The target is a DRTGG domain-containing protein from Erysipelotrichaceae.

Target sequence: MRADEITGAVHAVTLHTADAGWKEKEYSAAFATDLMSDALAMIQKSPESTVLITGLCNAQVLRTAEMLDVNLVIIVRGKHLSDLDLSIADEMNISLFSTDLTMYETCGILYEKGLHGI

Starting minibinder: SFLSRMSKEVKEVLREFFLEALKEAERYNIRDPEEIRRFIKELFPEYIDLIEDREVKRELREAFERGDLDEYIDYLQEQIRDFLEERRRWRRRR

This is the structural model for those sequences.
Amino acid sequence: MRADEITGAVHAVTLHTADAGWKEKEYSAAFATDLMSDALAMIQKSPESTVLITGLCNAQVLRTAEMLDVNLVIIVRGKHLSDLDLSIADEMNISLFSTDLTMYETCGILYEKGLHGI
Amino acid sequence: SFLSRMSKEVKEVLREFFLEALKEAERYNIRDPEEIRRFIKELFPEYIDLIEDREVKRELREAFERGDLDEYIDYLQEQIRDFLEERRRWRRRR
Repeated sequence: MRADEITGAVHAVTLHTADAGWKEKEYSAAFATDLMSDALAMIQKSPESTVLITGLCNAQVLRTAEMLDVNLVIIVRGKHLSDLDLSIADEMNISLFSTDLTMYETCGILYEKGLHGI
Repeated sequence: SFLSRMSKEVKEVLREFFLEALKEAERYNIRDPEEIRRFIKELFPEYIDLIEDREVKRELREAFERGDLDEYIDYLQEQIRDFLEERRRWRRRR
């Protein structure tokens, strides 16, 4: 499932985008958690094609994505990163989006469209 | 940051170290942030010595000695603390 299809399906707004071509990147799985230690433990296969879905909205999310080589993150419940935290994302090739949906709604929509769990 | 310049192989070793450090911190029930940080700093050089890939071992050893891993260590301390706090709350709910 392409990045632009994923973000469109959950009506996400852009916080930060990776390099040109981010829209066409393909993703095969998603993982949703509010505990970044679980993301670090569970996302082991194909992190570059795994979407991280979280209700956390802070620098820890960015550091976790950097550690894992996850390049697409969806923050739920309409949260936005501060300008300072977004400046950290400038050092990374990462796409960050925010949706007004809850985590369950976000996961449900994406799962119905064929983006399943890791 | 140091992590943004790291090869995929080095990041994988750092992720494996995190999982080991988390397991050991849980085993010893370490919860104070400064104790977690000190524990990580004591465990890391022992872990580096076990790395078979000599290029990765050298790179991590040099980075650790220069203090280039301090941001990574601060990040680990926060994640280990959060994990142990969540595990404690989950057990109490049962």

Every structure and binding outcome here is computed, and none has been measured.

The first design makes two swaps, K11H and L14H. The binder's Lys11 forms a salt bridge with target Asp69 and hydrogen-bonds to the backbone of Glu66, while Leu14 grazes target Met67. Given these swaps, predicted binding drops, and no reliable pose emerges. Histidine, shorter than lysine and mostly uncharged, may miss those polar partners, though either swap could be responsible.

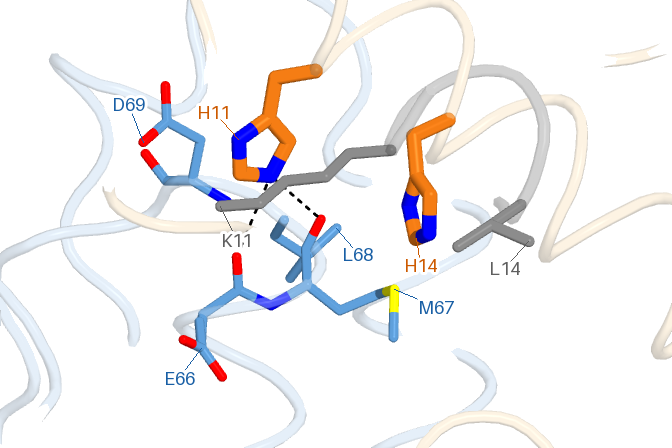
K11H and L14H beside target Glu66, Met67 and Asp69, with old side chains gray, new ones orange and target residues blue. The close-ups each come from a single predicted structure, whose polar contacts are dashed; only those that persist from model to model count as bonds in the text.

Next come L14N, F18Y, E78K and E86N. Phe18 rests on target Ser37 and Leu40, and Glu86 on target Leu35; Leu14 and Glu78 only brush target Met67 and Gln60, respectively. Predicted affinity turns out lower than for the starting design, and the binder's placement is uncertain. Added polarity at 14 and 18 may suit their greasy neighbors poorly.

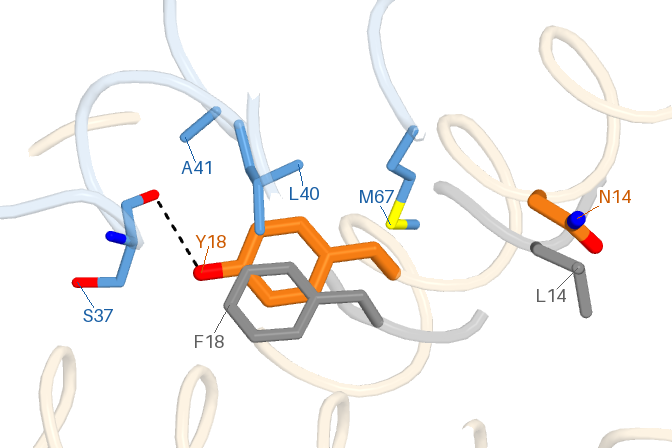
F18Y and L14N near target Ser37, Leu40, Ala41 and Met67.

R15I and Q79V replace an arginine lying against target Leu68 and a glutamine hydrogen-bonded to target Gln60. If they are made, binding is predicted to be far better. Ile15 covers target Met67 and Leu68, and Val79 nestles against target Met36, Ser37 and Gln60. Binder Leu22 now reaches Ser37 and binder Asp82 hydrogen-bonds to Gln60, although Lys8 loses its salt bridge to target Glu48. Compact hydrophobic side chains probably fit these methionine-containing patches better than long polar ones. Both swaps enter the running best.

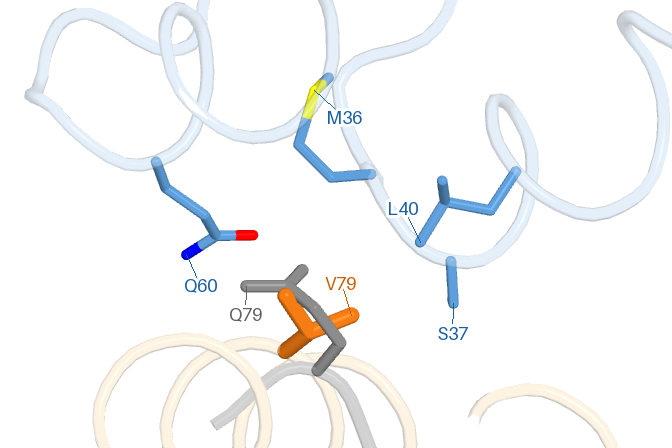
Q79V among target Met36, Ser37, Leu40 and Gln60.

On that background come L22Q, Y75D, E78S and F83V. Leu22 and Phe83 touch target Ser37, Glu78 skims target Gln60, and Tyr75 lies across target Gln60, Arg63 and Thr64, hydrogen-bonding to the threonine. This variant loses a great deal of predicted affinity and has no dependable pose. Trading a broad ring at 75 for a small charge is a plausible cause.

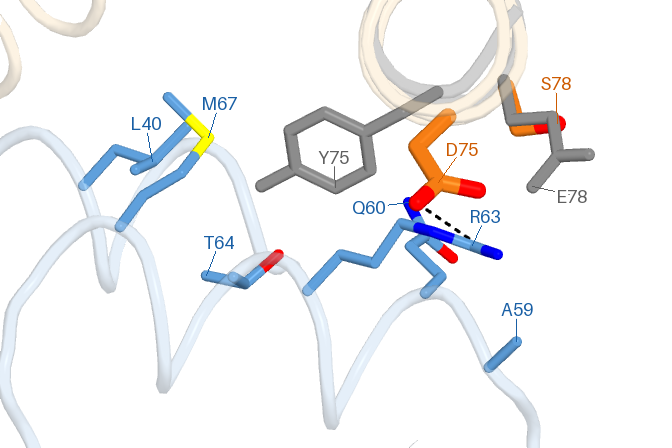
Y75D and E78S with target Gln60, Arg63 and Thr64.

F18I and F83L remove two rings, one just reaching target Leu40 and the other resting on target Ser37. Modelled binding, given this pair, drops. The binder shifts, putting Ile18 on target Met67 and Leu83 on target Met36 and Ser37. Target Arg63 changes salt-bridge partners from binder Glu71 to Glu78. The rings may help hold the earlier seating.

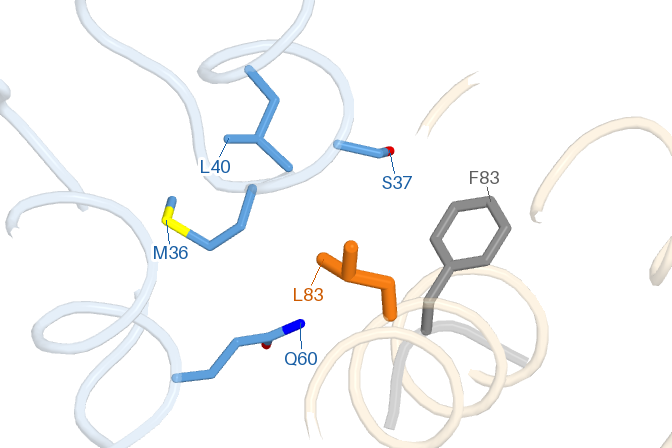
F83L near target Met36, Ser37 and Leu40, with the old binder laid onto the new pose.

Y75F and D82A each delete a hydrogen-bonding group: Tyr75 bonds to target Thr64, and Asp82 to target Gln60. Computed affinity turns out lower. Phe75 still sits against target Leu40, Arg63, Thr64 and Met67, while Ala82 hardly reaches target Leu35. Losing both bonds together may be the cost, but the pair cannot show whether either matters alone.

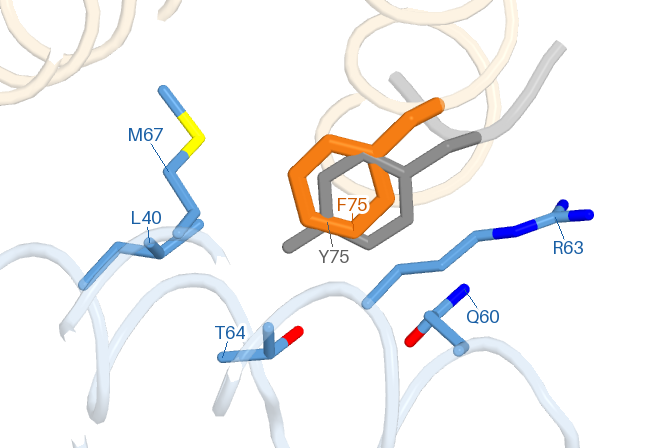
Y75F amid target Leu40, Arg63, Thr64 and Met67.

Another design combines L19W and F83M. Leu19 sits on target Leu40 and Ala41, and Phe83 on target Ser37. With both swaps made, binding is expected to be much poorer. Trp19 touches target Ser37 and Ala41, Met83 keeps Ser37, and binder Leu22 loses it. Tryptophan may be too bulky here, though such modest contact changes hardly explain so large a fall.

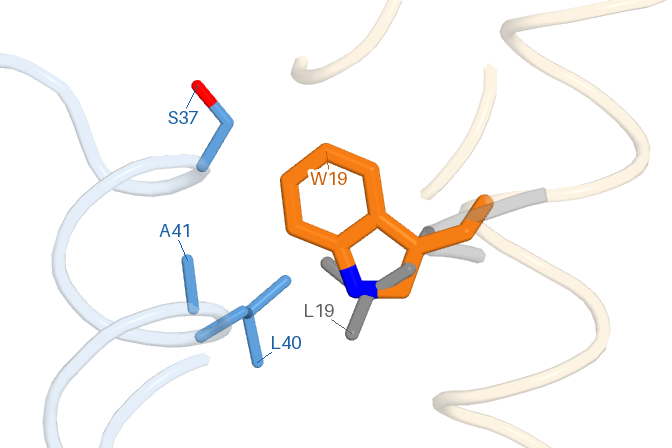
L19W beside target Ser37, Leu40 and Ala41.

L19Y and Y75D alter that same leucine and the tyrosine spanning target Gln60, Arg63 and Thr64. The variant loses much of its predicted affinity, with no settled pose. Aspartate cannot cover the surface a ring does, and tyrosine may crowd position 19.

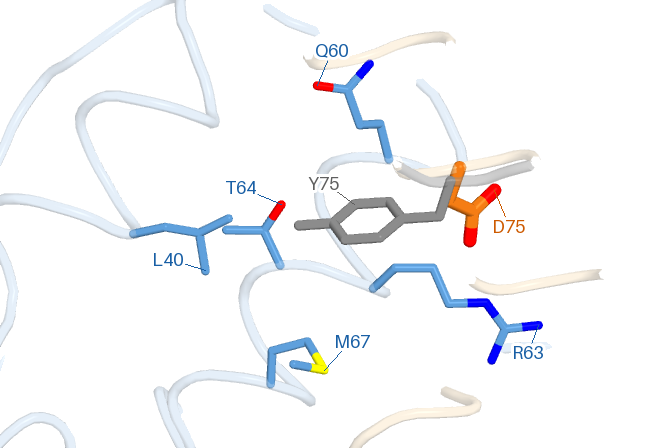
Y75D near target Gln60, Arg63 and Thr64, with the variant laid onto the earlier design's pose.

L14N and E78D change residues that only skim target Met67 and Gln60, respectively. Given these swaps, predicted binding drops sharply. Asn14 still grazes Met67 and Asp78 has no lasting contact, but the binder moves and its Glu71 loses the salt bridge to target Arg63. Asparagine and aspartate both favor helices less than the residues they replace, so the damage may lie within the binder.

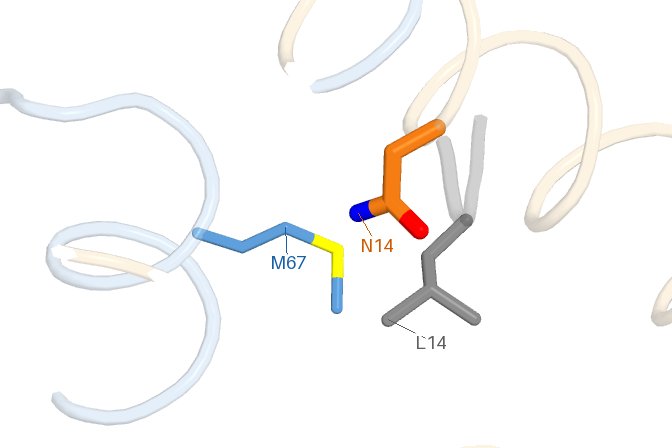
L14N next to target Met67.

L14Q and L19Q put glutamine in place of the leucine grazing target Met67 and the one on target Leu40 and Ala41. Modelled affinity turns out far lower. In a shifted pose, Gln14 leans on Met67, while Gln19 keeps Leu40 but leaves Ala41. Glutamine is comfortable in helices, which suggests that this face of the binder's first helix needs to stay hydrophobic.

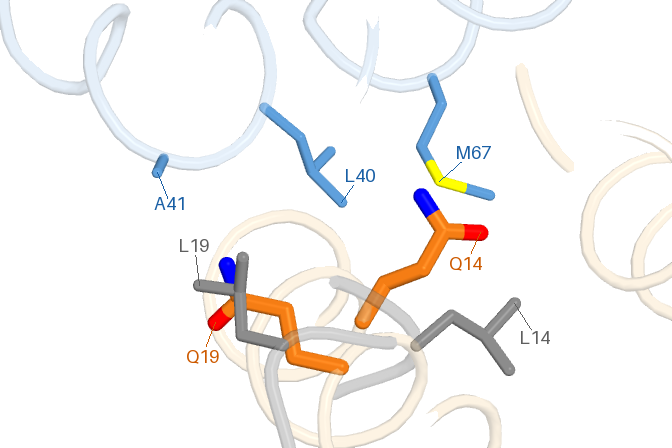
L19Q and L14Q with target Leu40, Ala41 and Met67.

Now consider S4W, K11L, Y72F and E78V. Lys11 holds target Asp69 and the Glu66 backbone. The others touch lightly: Ser4 at target Glu66 and Glu91, Tyr72 at target Met67, and Glu78 at target Gln60. If all four are made, binding is predicted to be far poorer, and no trustworthy pose appears. Leucine can form neither of lysine's polar links, which may be part of the reason.

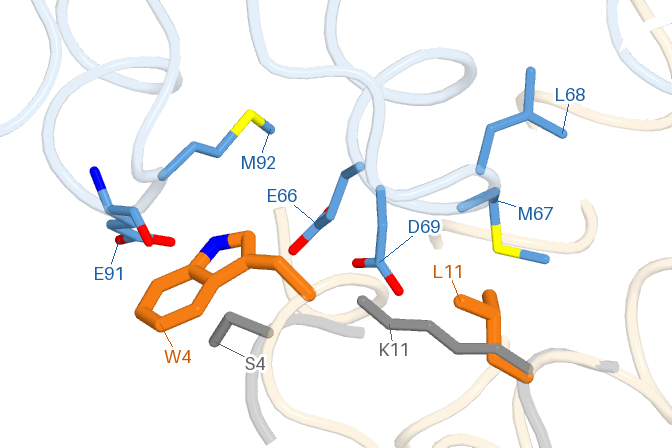
K11L and S4W near target Glu66, Asp69 and Glu91, with the variant laid onto the earlier design's pose.

L3M and M6G fall in the binder's opening loop, where Leu3 lies against target Glu66 and Met67, and Met6 has no regular partner. This variant roughly keeps its predicted affinity, and the running best stays as it is. Met3 meets the same residues, Gly6 stays clear, and binder Ser4 gains a hydrogen bond to Glu66. Methionine seems a fair substitute for leucine here.

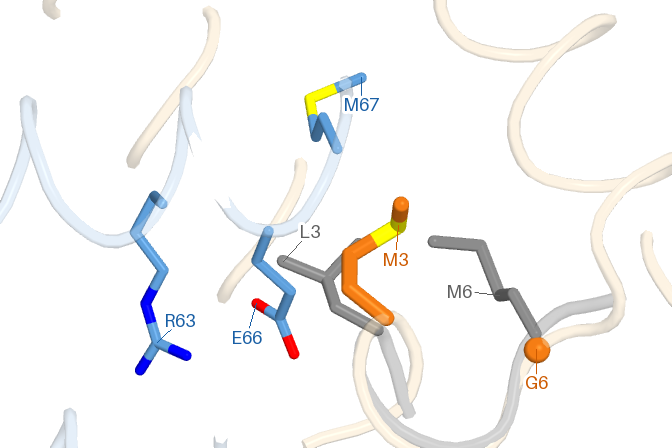
L3M and M6G beside target Arg63, Glu66 and Met67.

K11M, I15M, L22S and F83T replace the lysine paired with target Asp69, the isoleucine on target Met67 and Leu68, and two residues touching target Ser37. Computed binding, given this set, drops steeply, leaving the pose unresolved. The lost charge and the smaller side chains over Ser37 could both contribute.

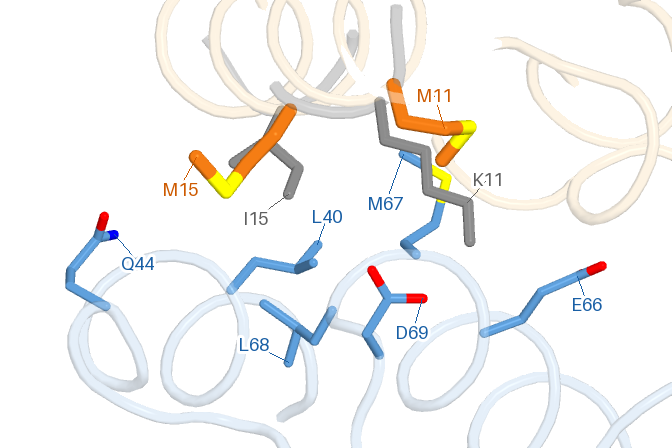
I15M and K11M near target Met67, Leu68 and Asp69, with the variant laid onto the earlier design's pose.

L3M returns, this time with K8R. Leu3 rests on target Glu66 and Met67, while Lys8 has no stable target contact in the running best. Predicted affinity turns out higher, and both swaps are carried forward. Met3 keeps leucine's contacts, while Arg8 forms a salt bridge with target Asp69 and hydrogen-bonds to the Leu68 backbone. Binder Tyr72 also engages target Arg63. Since L3M changed little alongside M6G, arginine's long reach and forked charged tip are the likelier explanation, though K8R is never tested alone.

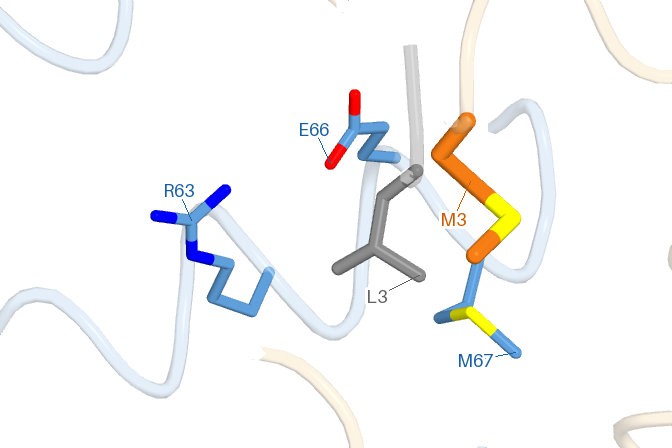
L3M with target Arg63, Glu66 and Met67.

M3N and E78H change that new methionine, on target Glu66 and Met67, and the glutamate skimming target Gln60. If they are made, binding is expected to be much poorer. Asn3 keeps Glu66 but loses Met67, His78 remains marginal, and binder Tyr72 loses its hydrogen bonds to target Arg63 and Glu66. Position 3 probably needs a greasy side chain to cover Met67.

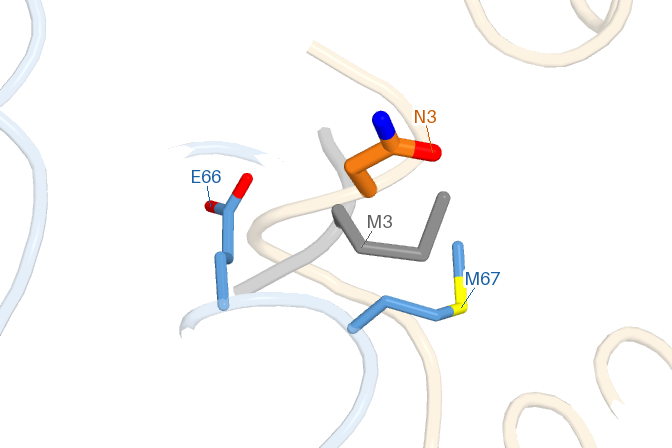
M3N beside target Glu66 and Met67.

Y75R and E86K put positive charges in the binder's fourth helix, where Tyr75 spans target Gln60, Arg63 and Thor64, and Glu86 meets target Leu35. The variant suffers a large loss of predicted affinity and cannot be placed with confidence. An arginine at 75 may be repelled by target Arg63.

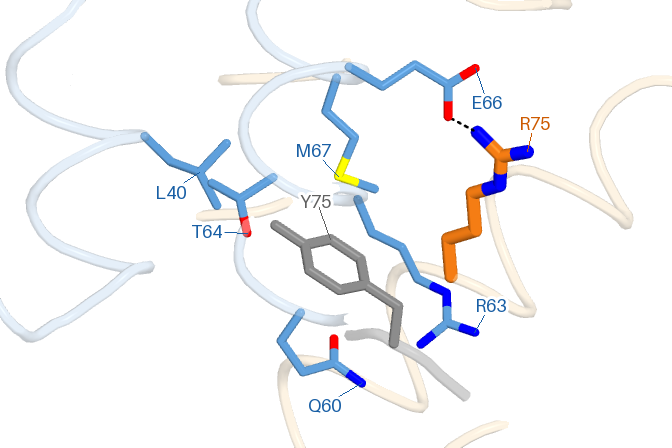
Y75R among target Gln60, Arg63, Thr64 and Glu66.

S4N, R8K, Y75H and E78Y arrive together. Arg8 holds target Leu68 and Asp69, Tyr75 covers the patch around target Thr64, and Ser4 and Glu78 make only glancing contacts. Given these swaps, modelled binding drops a long way. Asn4 hydrogen-bonds to the backbone of target Glu91 and Tyr78 leans on target Gln60, but Lys8 lets go of Asp69 and His75 retains only target Arg63. The losses at 8 and 75 probably outweigh the additions.

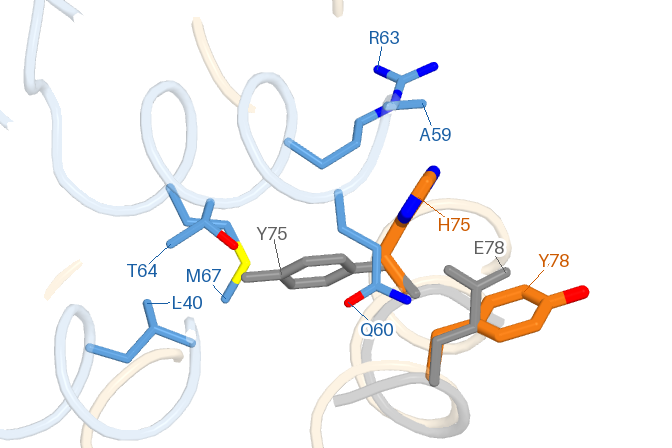
Y75H and E78Y near target Gln60, Arg63 and Thor64.

Then come S4T, E12R, Y75F and F83Y. Ser4 brushes target Glu66 and Glu91, Glu12 has no steady partner, Tyr75 hydrogen-bonds to target Thr64, and Phe83 rests on target Ser37. Predicted affinity turns out higher, making this the running best. Thr4 settles against target Glu91 and Met92, Arg12 stays free, and Tyr83 keeps Ser37. Phe75 covers target Leu40, Gln60, Arg63 and Thor64. Elsewhere, Met6 reaches target Met67 and Arg8 adds a salt bridge to target Glu48. No single swap can claim the gain, but the ring at 75 appears to matter more than its hydroxyl.

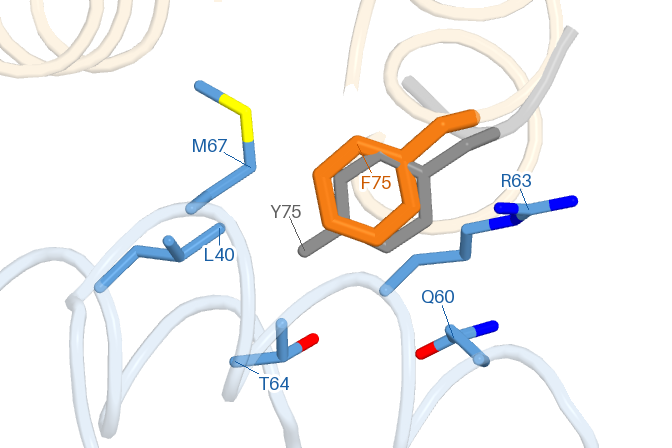
Y75F with target Leu40, Gln60, Arg63 and Thor64.

That design is the best overall, and it is predicted to bind far better than the start. It carries L3M, S4T, K8R, E12R, R15I, Y75F, Q79V and F83Y.

Final sequence: SFMTRMSREVKRVLIEFFLEALKEAERYNIRDPEEIRRFIKELFPEYIDLIEDREVKRELREAFERGDLDEYIDFLQEVIRDYLEERRRWRRRR

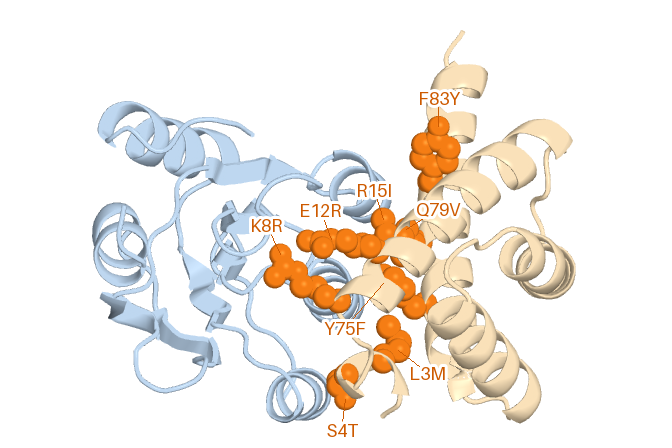
The whole final complex, with the target pale blue, the binder pale orange and side chains that differ from the start as orange spheres.

For this target, the predictions favor a hydrophobic center with polar links at its rim. Target Met67 and Leu68 are best served by greasy binder residues: methionine or leucine at 3, leucine at 14 and isoleucine at 15. The target helix bearing Met36, Ser37, Leu40 and Ala41 suits leucine at 19, compact valine at 79 and aromatic rings at 18 and 83. Position 75 wants phenylalanine or tyrosine across target Gln60, Arg63 and Thr64. At the rim, binder Arg8 and Lys11 answer the target's acidic Glu48, Glu66 and Asp69, while binder Glu71 pairs with target Arg63 and binder Asp82 with target Gln60.

The predictions disfavor designs with a charge or histidine at 75, polar residues at 3, 14 or 19, large rings at 19, or a replacement for Lys11. Because the swaps always came in groups, these preferences are inferences, firmest where the same pattern recurs across designs.